# Nanobody variants against a mycobacterial DUF732 protein

The starting design was a 115-residue nanobody directed at a DUF732 domain-containing protein from Mycobacteriaceae.

Target: MFSRLTTASAIVAAALGSTLALSTGTATASPAQDEQFANILTQLDIPHESPEQAATLGNHICRLLAENGAAGPNPVPVVRGVVTTLTNGGLEKGQAVQVMRASAAIYCPQFGSVMGR

Starting design: QVQLVESGGGLVQAGGSLRLSCAASGFTIKGNIVAWYRQAPGKEREWVAAIITGISSTKYADSVKGRFTISRDNAKNTVYLQMNSLKPEDTAVYYCYVHDYDDYWGQGTQVTVSA

The predicted pose of the binder on its target:
């Protein structure tokens, strides 16, 4: 279907593959979400090599939240533990909190409510 | 099955250098926080250095700043600790550590620094 709508598809093969981006703004890990996360890291003065590399941290934080039970009955220790893990890795506490919040907002929004405000 | 294997320890004279390696299997170090700890005889295990492998963030204990450098090689799934200007008080068993879902420790590698 969409391939017929792209009559310049041979020339714009990149446009063909790309425009199933009807998932833009969803919770899927997309290049745009990785750029958004990387921009937040830049605003926080956190060096990173590329949006793709930076996204590995965001996804790891989401995995820590999920596997340690942030959706469970006692999310506060889980959230605090993620912040502690990040500060042990060299982030300042304010950076760690904002990185965790950004990771949840971009990659695992189901944990957004446990971040508080 | 997560496994961490340390290597590169040994006997070295004060002022010398050693490079420790922590090879990981059963998970990728990319995106993880990896740390080195050490334990001298009769002392509590102490934190030495850490790296957030998804970004360029490192942190060092004050006792090793300027002498030790933590780094990674994502292609080899390995973290390194370069130890320069070694002192007798650096003598300890060095452990690689990851908190992934549980706490994972390597078996340790002995570093002995002689006067």
């Amino acid at each position: 279907m969409f391939s017929r709508l792209t009559t310049a598809s041979a020339i714009v093969a990149a446009a063909l593959g790309s425009t199933l981006a009807l998932s833009t703004g969803t919770a899927t890990a997309s290049p745009a979400q990785d750029e958004q996360f990387a921009n937040i890291l830049t605003q926080l003065d956190i060096p990173h090599e590329s949006p793709e590399q930076a996204a590995t941290l965001g996804n790891h934080i989401c995995r820590l939240l999920a596997e340690n039970g942030a959706a469970g009955p006692n999310p506060v220790p889980v959230v605090r533990g993620v912040v502690t893990t990040l500060t042990n890795g060299g982030l300042e506490k304010g950076q760690a909190v904002q990185v965790m919040r950004a990771s949840a907002a971009i990659y695992c929004p189901q944990f957004g409510s446990v971040m508080g405000r | 099955q997560v496994q961490l294997v340390e290597s590169g320890g040994g006997l070295v004279q004060a002022g010398g250098s050693l490079r420790l390696s922590c090879a990981a299997s059963g998970f990728t170090i990319k995106g993880n926080i990896v740390a080195w700890y050490r334990q001298a005889p009769g002392k509590e295990r102490e934190w030495v250095a850490a790296i957030i492998t998804g970004i360029s963030s490192t942190k060092y204990a004050d006792s090793v700043k300027g002498r030790f450098t933590i780094s990674r090689d994502n292609a080899k799934n390995t973290v390194y600790l370069q130890m320069n200007s070694l002192k007798p008080e650096d003598t300890a068993v060095y452990y690689c550590y990851v908190h992934d879902y549980d706490d994972y420790w390597g078996q340790g590698t002995q570093v002995t620094v002689s006067a």

All structures and effects on binding described here were computed, not measured. Numbering is sequential along each chain, with no antibody scheme applied.

The binder leaned heavily on CDR2. Its I52 and I55 lay against a patch formed by target I46, L57, G89 and L91, while S56, S57 and K59 hydrogen-bonded to the backbone of target P47, G89 and T87, respectively. In CDR1, K30 rested on target Q53 and T56, and I33 on target T85. In CDR3, D100 formed a salt bridge with target R63, and Y101 lay against target E67. Framework R72 paired with target E49.

## G54F

Variant G54F -> predicted affinity loss. Binder G54, in CDR2, had only grazed target Q53, A54 and T56. With phenylalanine there, the complex could not be modelled with confidence. A large ring may not have fitted so close to the target helix.

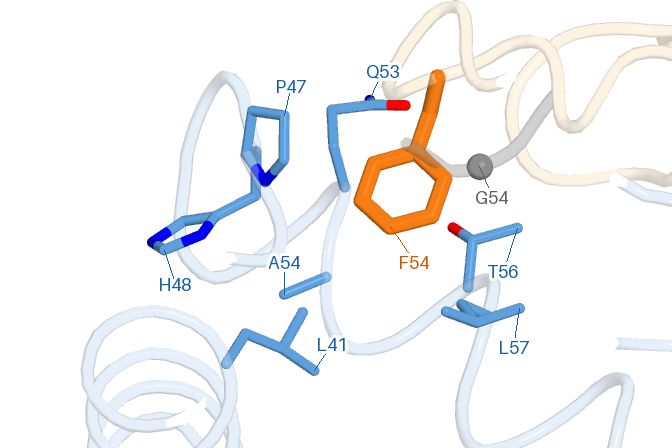
G54F near target Q53, A54, T56 and L57, with the old side chain gray, the new one orange and target residues blue. These views use one predicted model apiece and draw its polar contacts as dashes; the discussion ignores those that don't recur across predictions.

## G31R

The binder with G31R was expected to bind less avidly than the running best, still the starting design. G31, in CDR1, had sat at the edge of contact with target T56, L57 and H60. The variant had no reliable placement, perhaps because the long arginine needed room that glycine did not.

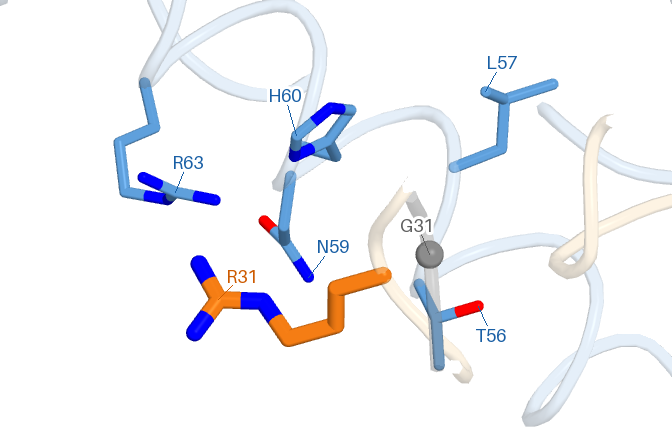
G31R laid onto the earlier design's pose, near target T56, L57, H60 and R63.

## G31I + N32S + S56T

Next came G31I + N32S + S56T, giving a predicted looser binder than the running best. Binder N32 had brushed target H60 and R63, while S56 had rested on target P47 and shared a backbone hydrogen bond with it. Added bulk at 31 or 56 could have disturbed the fit, but the new pose was uncertain and no single change could be blamed.

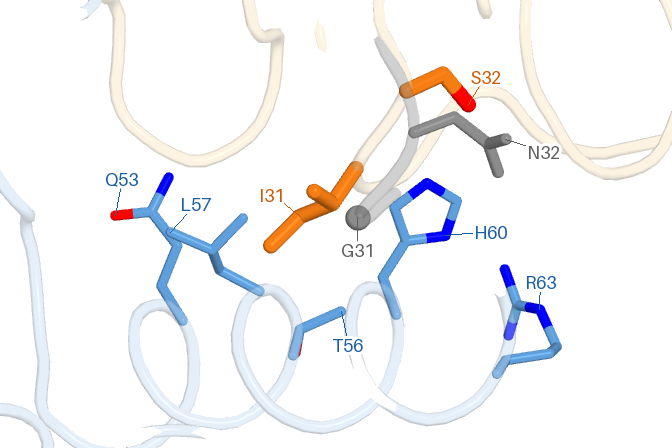
G31I and N32S near target Q53, T56, L57, H60 and R63.

## G31H

Swapping in G31H left a weaker predicted binder. Histidine, shorter than arginine and largely neutral, also gave no trustworthy pose. This suggested that space beside target T56, L57 and H60 mattered more than charge.

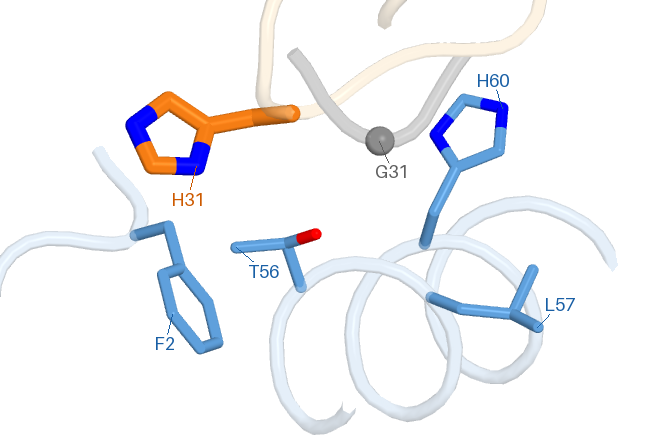
G31H near target T56, L57 and H60.

## G31L + T58Y + Y101K

Consequence of G31L + T58Y + Y101K: weakened binding in the model. Binder T58 had skimmed target G89 and G90, and Y101 had lain against target E67. Lysine could in principle pair with that glutamate, but no dependable complex emerged. The changes could not be separated, though the result again fitted a shortage of room at binder position 31.

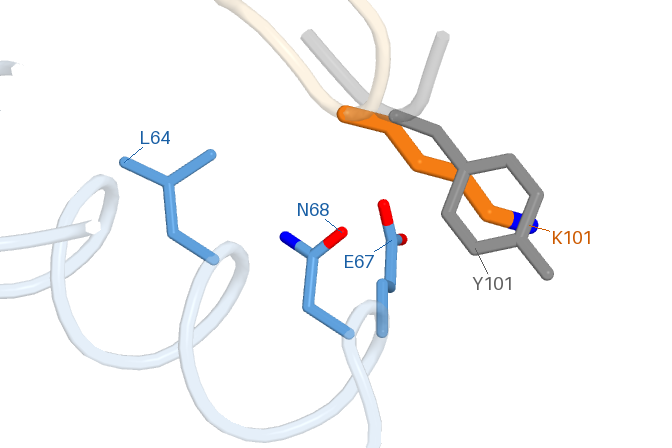
Y101K near target L64, E67 and N68.

## H99D

With H99D, predicted binding got far better. Binder H99, in CDR3, had made only glancing contact with target H60, L64 and N68. Aspartate hydrogen-bonded to target H60 and nestled against it and T85. A short hydrogen-bond acceptor apparently suited this spot better than a ring. Binder I55 also gained contact with target A54, while K30 left target T56. This variant became the running best.

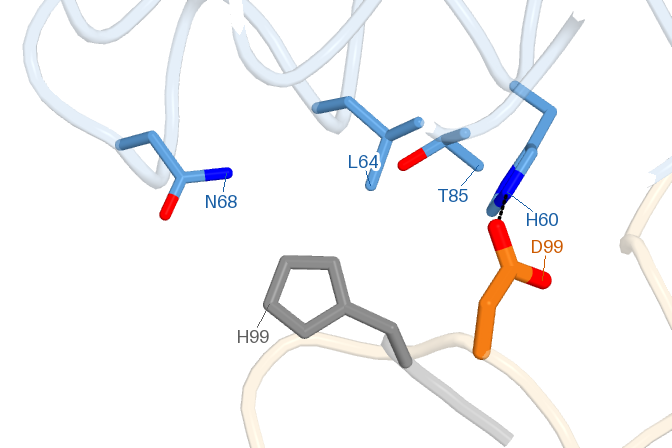
H99D near target H60, L64, N68 and T85.

## Y101F

Variant Y101F -> predicted affinity loss. Binder Y101 had been resting against target E67 and N68, whereas phenylalanine found no lasting contact, although binder K30 returned to target T56. In this pose, the hydroxyl may have helped hold the ring beside those polar residues. Tyrosine was kept.

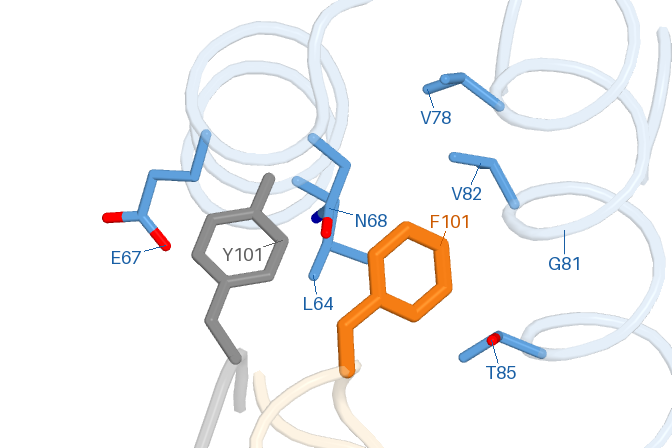
Y101F near target L64, E67, N68 and V82.

## N32L

The binder with N32L was expected to bind far less avidly than the running best. Binder N32 had by now settled against target H60, which leucine scarcely reached. The hydrogen bond from binder D99 to H60 also disappeared. Losing it probably outweighed any relief from binder D100 moving away from the like-charged target E67.

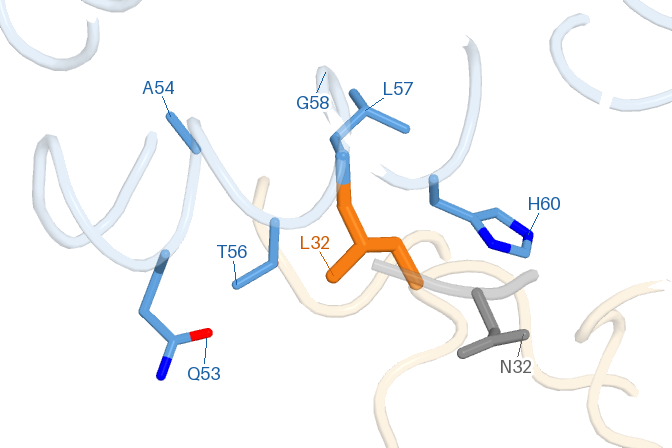
N32L near target T56, L57 and H60.

## I29N

I29N was evaluated next and gave a far looser predicted binder. Binder I29, in CDR1, had no persistent target contact. Asparagine reached target R63, but binder I55 lost target A54 and binder D99 lost target T85. The isoleucine may have supported the loop from within, a role poorly suited to a polar amide.

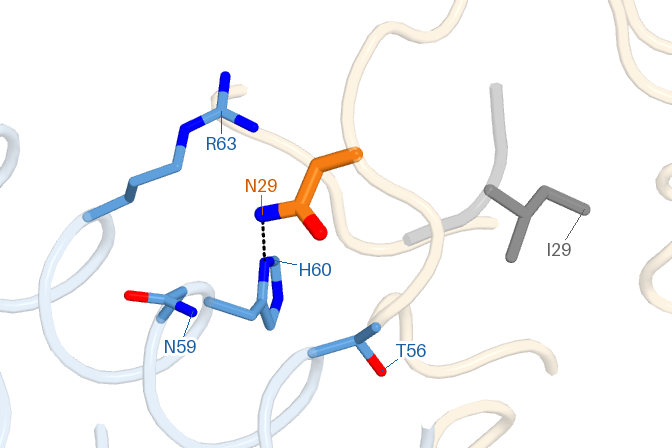
I29N near target H60 and R63, with the old binder laid onto the new pose.

## I33V + V34M + Y101F

Swapping in I33V + V34M + Y101F left a stronger predicted binder. Binder V33 kept the contact with target T85 but gave up the one I33 had made with G89. Binder position 34 stayed off the interface. F101 now lay against target L64, N68, V78, G81 and V82, a mostly nonpolar surface well matched to a phenyl ring.

Binder D99 switched its hydrogen bond from target H60 to N88, and the K30 backbone bonded to target R63. Binder D100 lost both its salt bridge with R63 and its unfavorable closeness to target E67. Since Y101F alone had lowered predicted affinity, one or both CDR1 changes probably helped the ring reach this site. All three were carried forward.

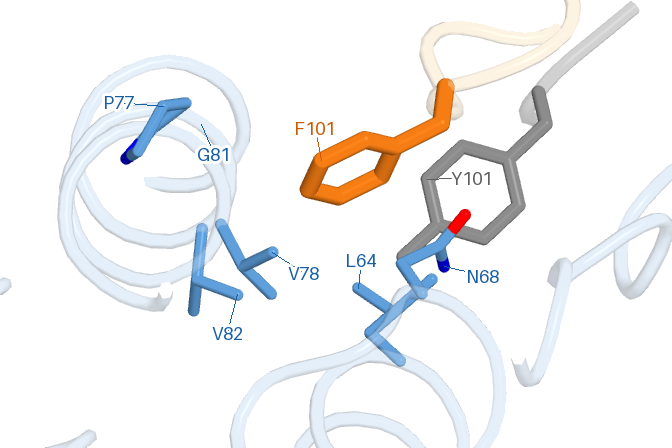
Y101F near target L64, N68, V78, G81 and V82, with the old binder laid onto the new pose.

## N32L on the updated binder

Consequence of N32L this time: strengthened predicted binding. Binder N32 now hardly met target H60, and leucine made steady contact with it, although the bond from the binder K30 backbone to target R63 was lost. With binder D99 bonded to target N88, leucine plausibly could cover H60 without costing the hydrogen bond it had cost before. The change joined the running best.

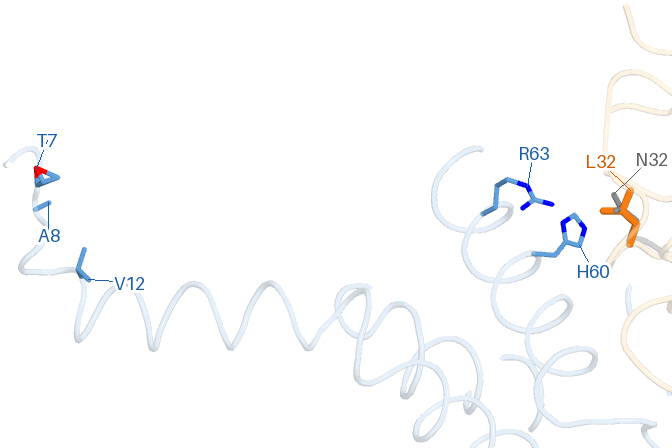
N32L near target H60 and R63.

## A50S + T53A + D99Y

With A50S + T53A + D99Y, predicted binding got far worse. In CDR2, A50 had lightly met target N88 and G89, and T53 no longer had a steady partner. Binder D99 had been hydrogen-bonded to target N88. The variant could not be placed reliably. Replacing that small acceptor with a bulky ring was a plausible cause, but was not tested alone.

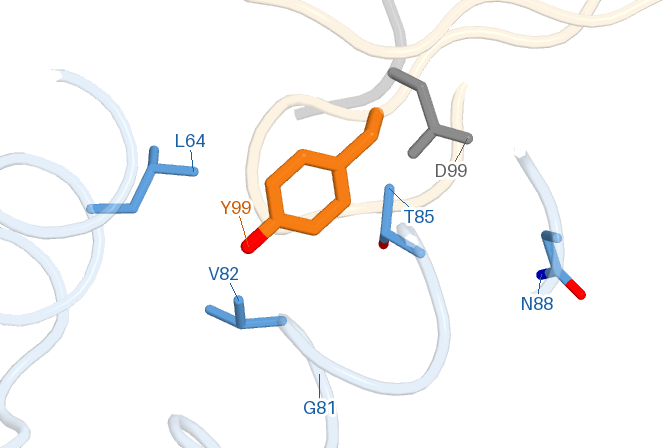
D99Y near target L64, T85 and N88.

## S57Y

Variant S57Y -> large predicted affinity loss. Binder S57 had hydrogen-bonded to the backbone of target G89. Tyrosine instead bonded to the backbone of target G90 and spread over P47, G90 and L91, and binder S56 gained a bond to target E49. However, the backbone bonds from binder G31 to target T56 and from binder G54 to target A54 vanished, as did the contact of binder I52 with target L86. The ring seemed to win its contacts by shifting the neighboring loops.

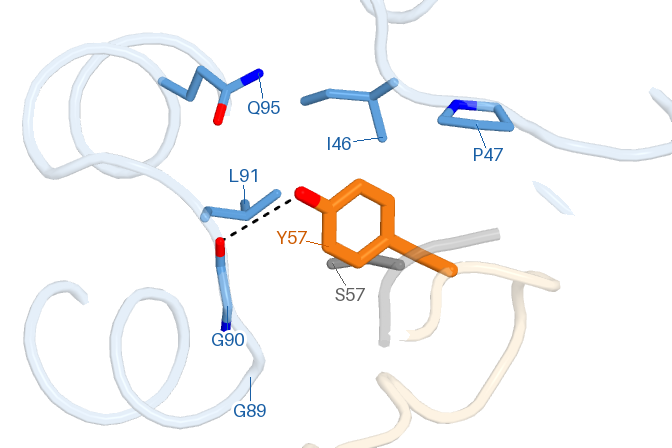
S57Y near target P47, G89, G90 and L91.

## I29N on the updated binder

The binder with I29N was again expected to bind far less avidly than the running best. Asparagine once more touched target R63, and binder K30 and L32 found new contacts. But binder K30 and G31 both lost target T56, and binder I52 lost target L57. The repeat supported an indirect, loop-shaping role for I29.

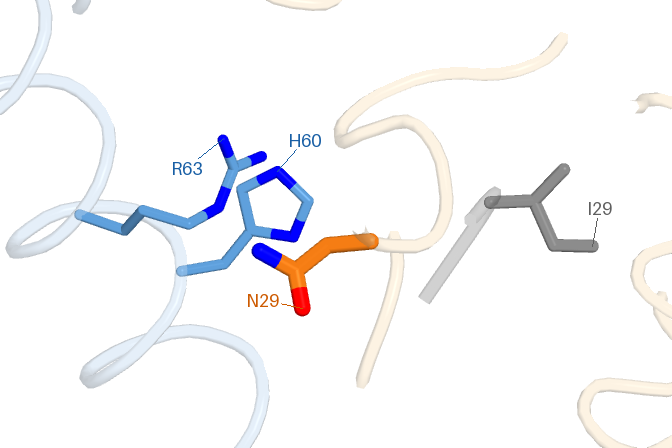
I29N near target H60 and R63, with the old binder laid onto the new pose.

## G54P

G54P gave about as tight a predicted binder as the running best. Binder G54 had shared a backbone hydrogen bond with target A54. Proline, which has no backbone NH, bonded through its carbonyl to target T56 and leaned on T56 and L57. Binder L32 gained target L64, T85 and L86, while K30 and G31 lost target T56 and I52 lost target L57. These trades appeared to cancel. A compact ring was tolerated where phenylalanine earlier had not been, but glycine was kept.

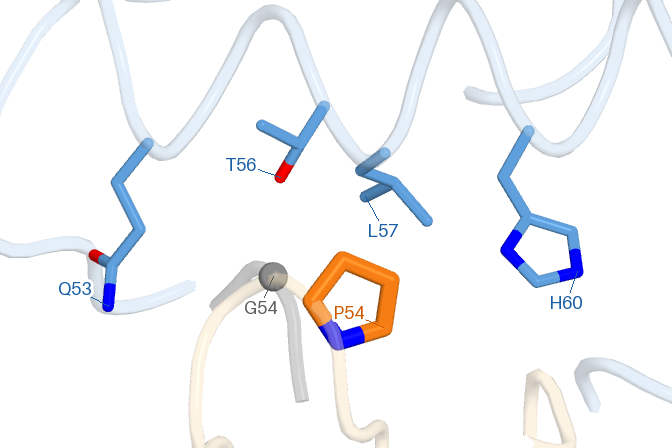
G54P near target Q53, T56, L57 and H60.

## T58I

Swapping in T58I left a roughly equal predicted binder. Binder T58 had grazed target G89 and G90, and isoleucine grazed only G89. This side chain seemed too peripheral for its polarity to matter much, and threonine stayed.

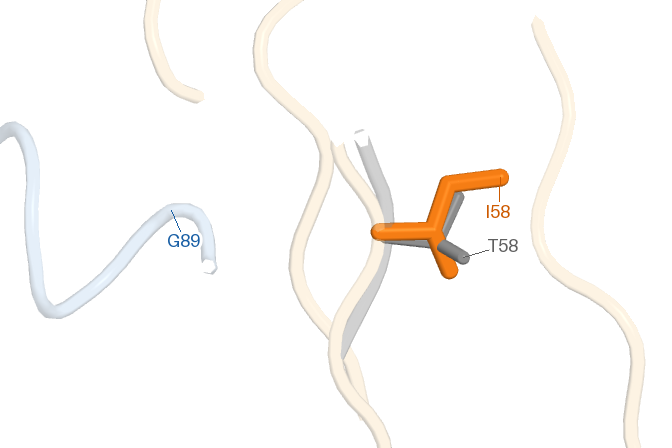
T58I near target G89, with the old binder laid onto the new pose.

## I52V + I55H + S56D

Consequence of I52V + I55H + S56D: greatly weakened predicted binding. Binder I52 had covered target L57, L86, G89 and L91, I55 had covered target I46, H48, A54 and L57, and S56 had held target P47. No credible pose remained. Shrinking one isoleucine, making the other polar and adding a charge nearby probably spoiled this nonpolar fit, though the individual effects were unresolved.

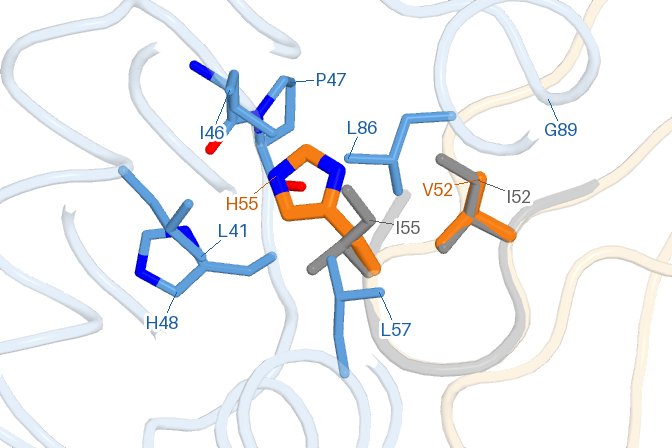
I55H and I52V laid onto the earlier design's pose, near target I46, H48, L57 and L86.

## The best design

The best design carried N32L + I33V + V34M + H99D + Y101F. It was predicted to bind far better than the start, with a confidently modelled interface.

Final design: QVQLVESGGGLVQAGGSLRLSCAASGFTIKGLVMAWYRQAPGKEREWVAAIITGISSTKYADSVKGRFTISRDNAKNTVYLQMNSLKPEDTAVYYCYVDDFDDYWGQGTQVTVSA

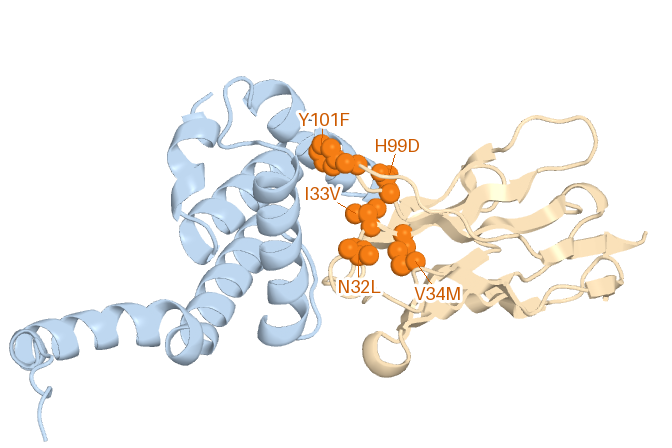
The whole final complex, with the target pale blue, the binder pale orange and side chains that differ from the start as orange spheres.

## What this target wants

The predictions favored branched nonpolar side chains at binder 52 and 55, covering target I46, L57, L86 and L91. Around them, binder S56, S57 and K59 bonded to the target backbone, and R72 paired with target E49. In CDR3, they favored aspartate at 99, bonded to target H60 or N88, and phenylalanine at 101 against target L64, V78 and V82. That ring paid off only alongside V33 and M34, and leucine at 32, against target H60, only after those three changes.

The predictions also favored keeping glycine at binder 31, glycine or proline at 54, serine at 57 and isoleucine at 29, while 58 accepted threonine or isoleucine. They disfavored bulk at 31, large aromatics at 54 or 57, and asparagine at 29. New contacts at one position were of little predicted value when they cost the surrounding loops their hold.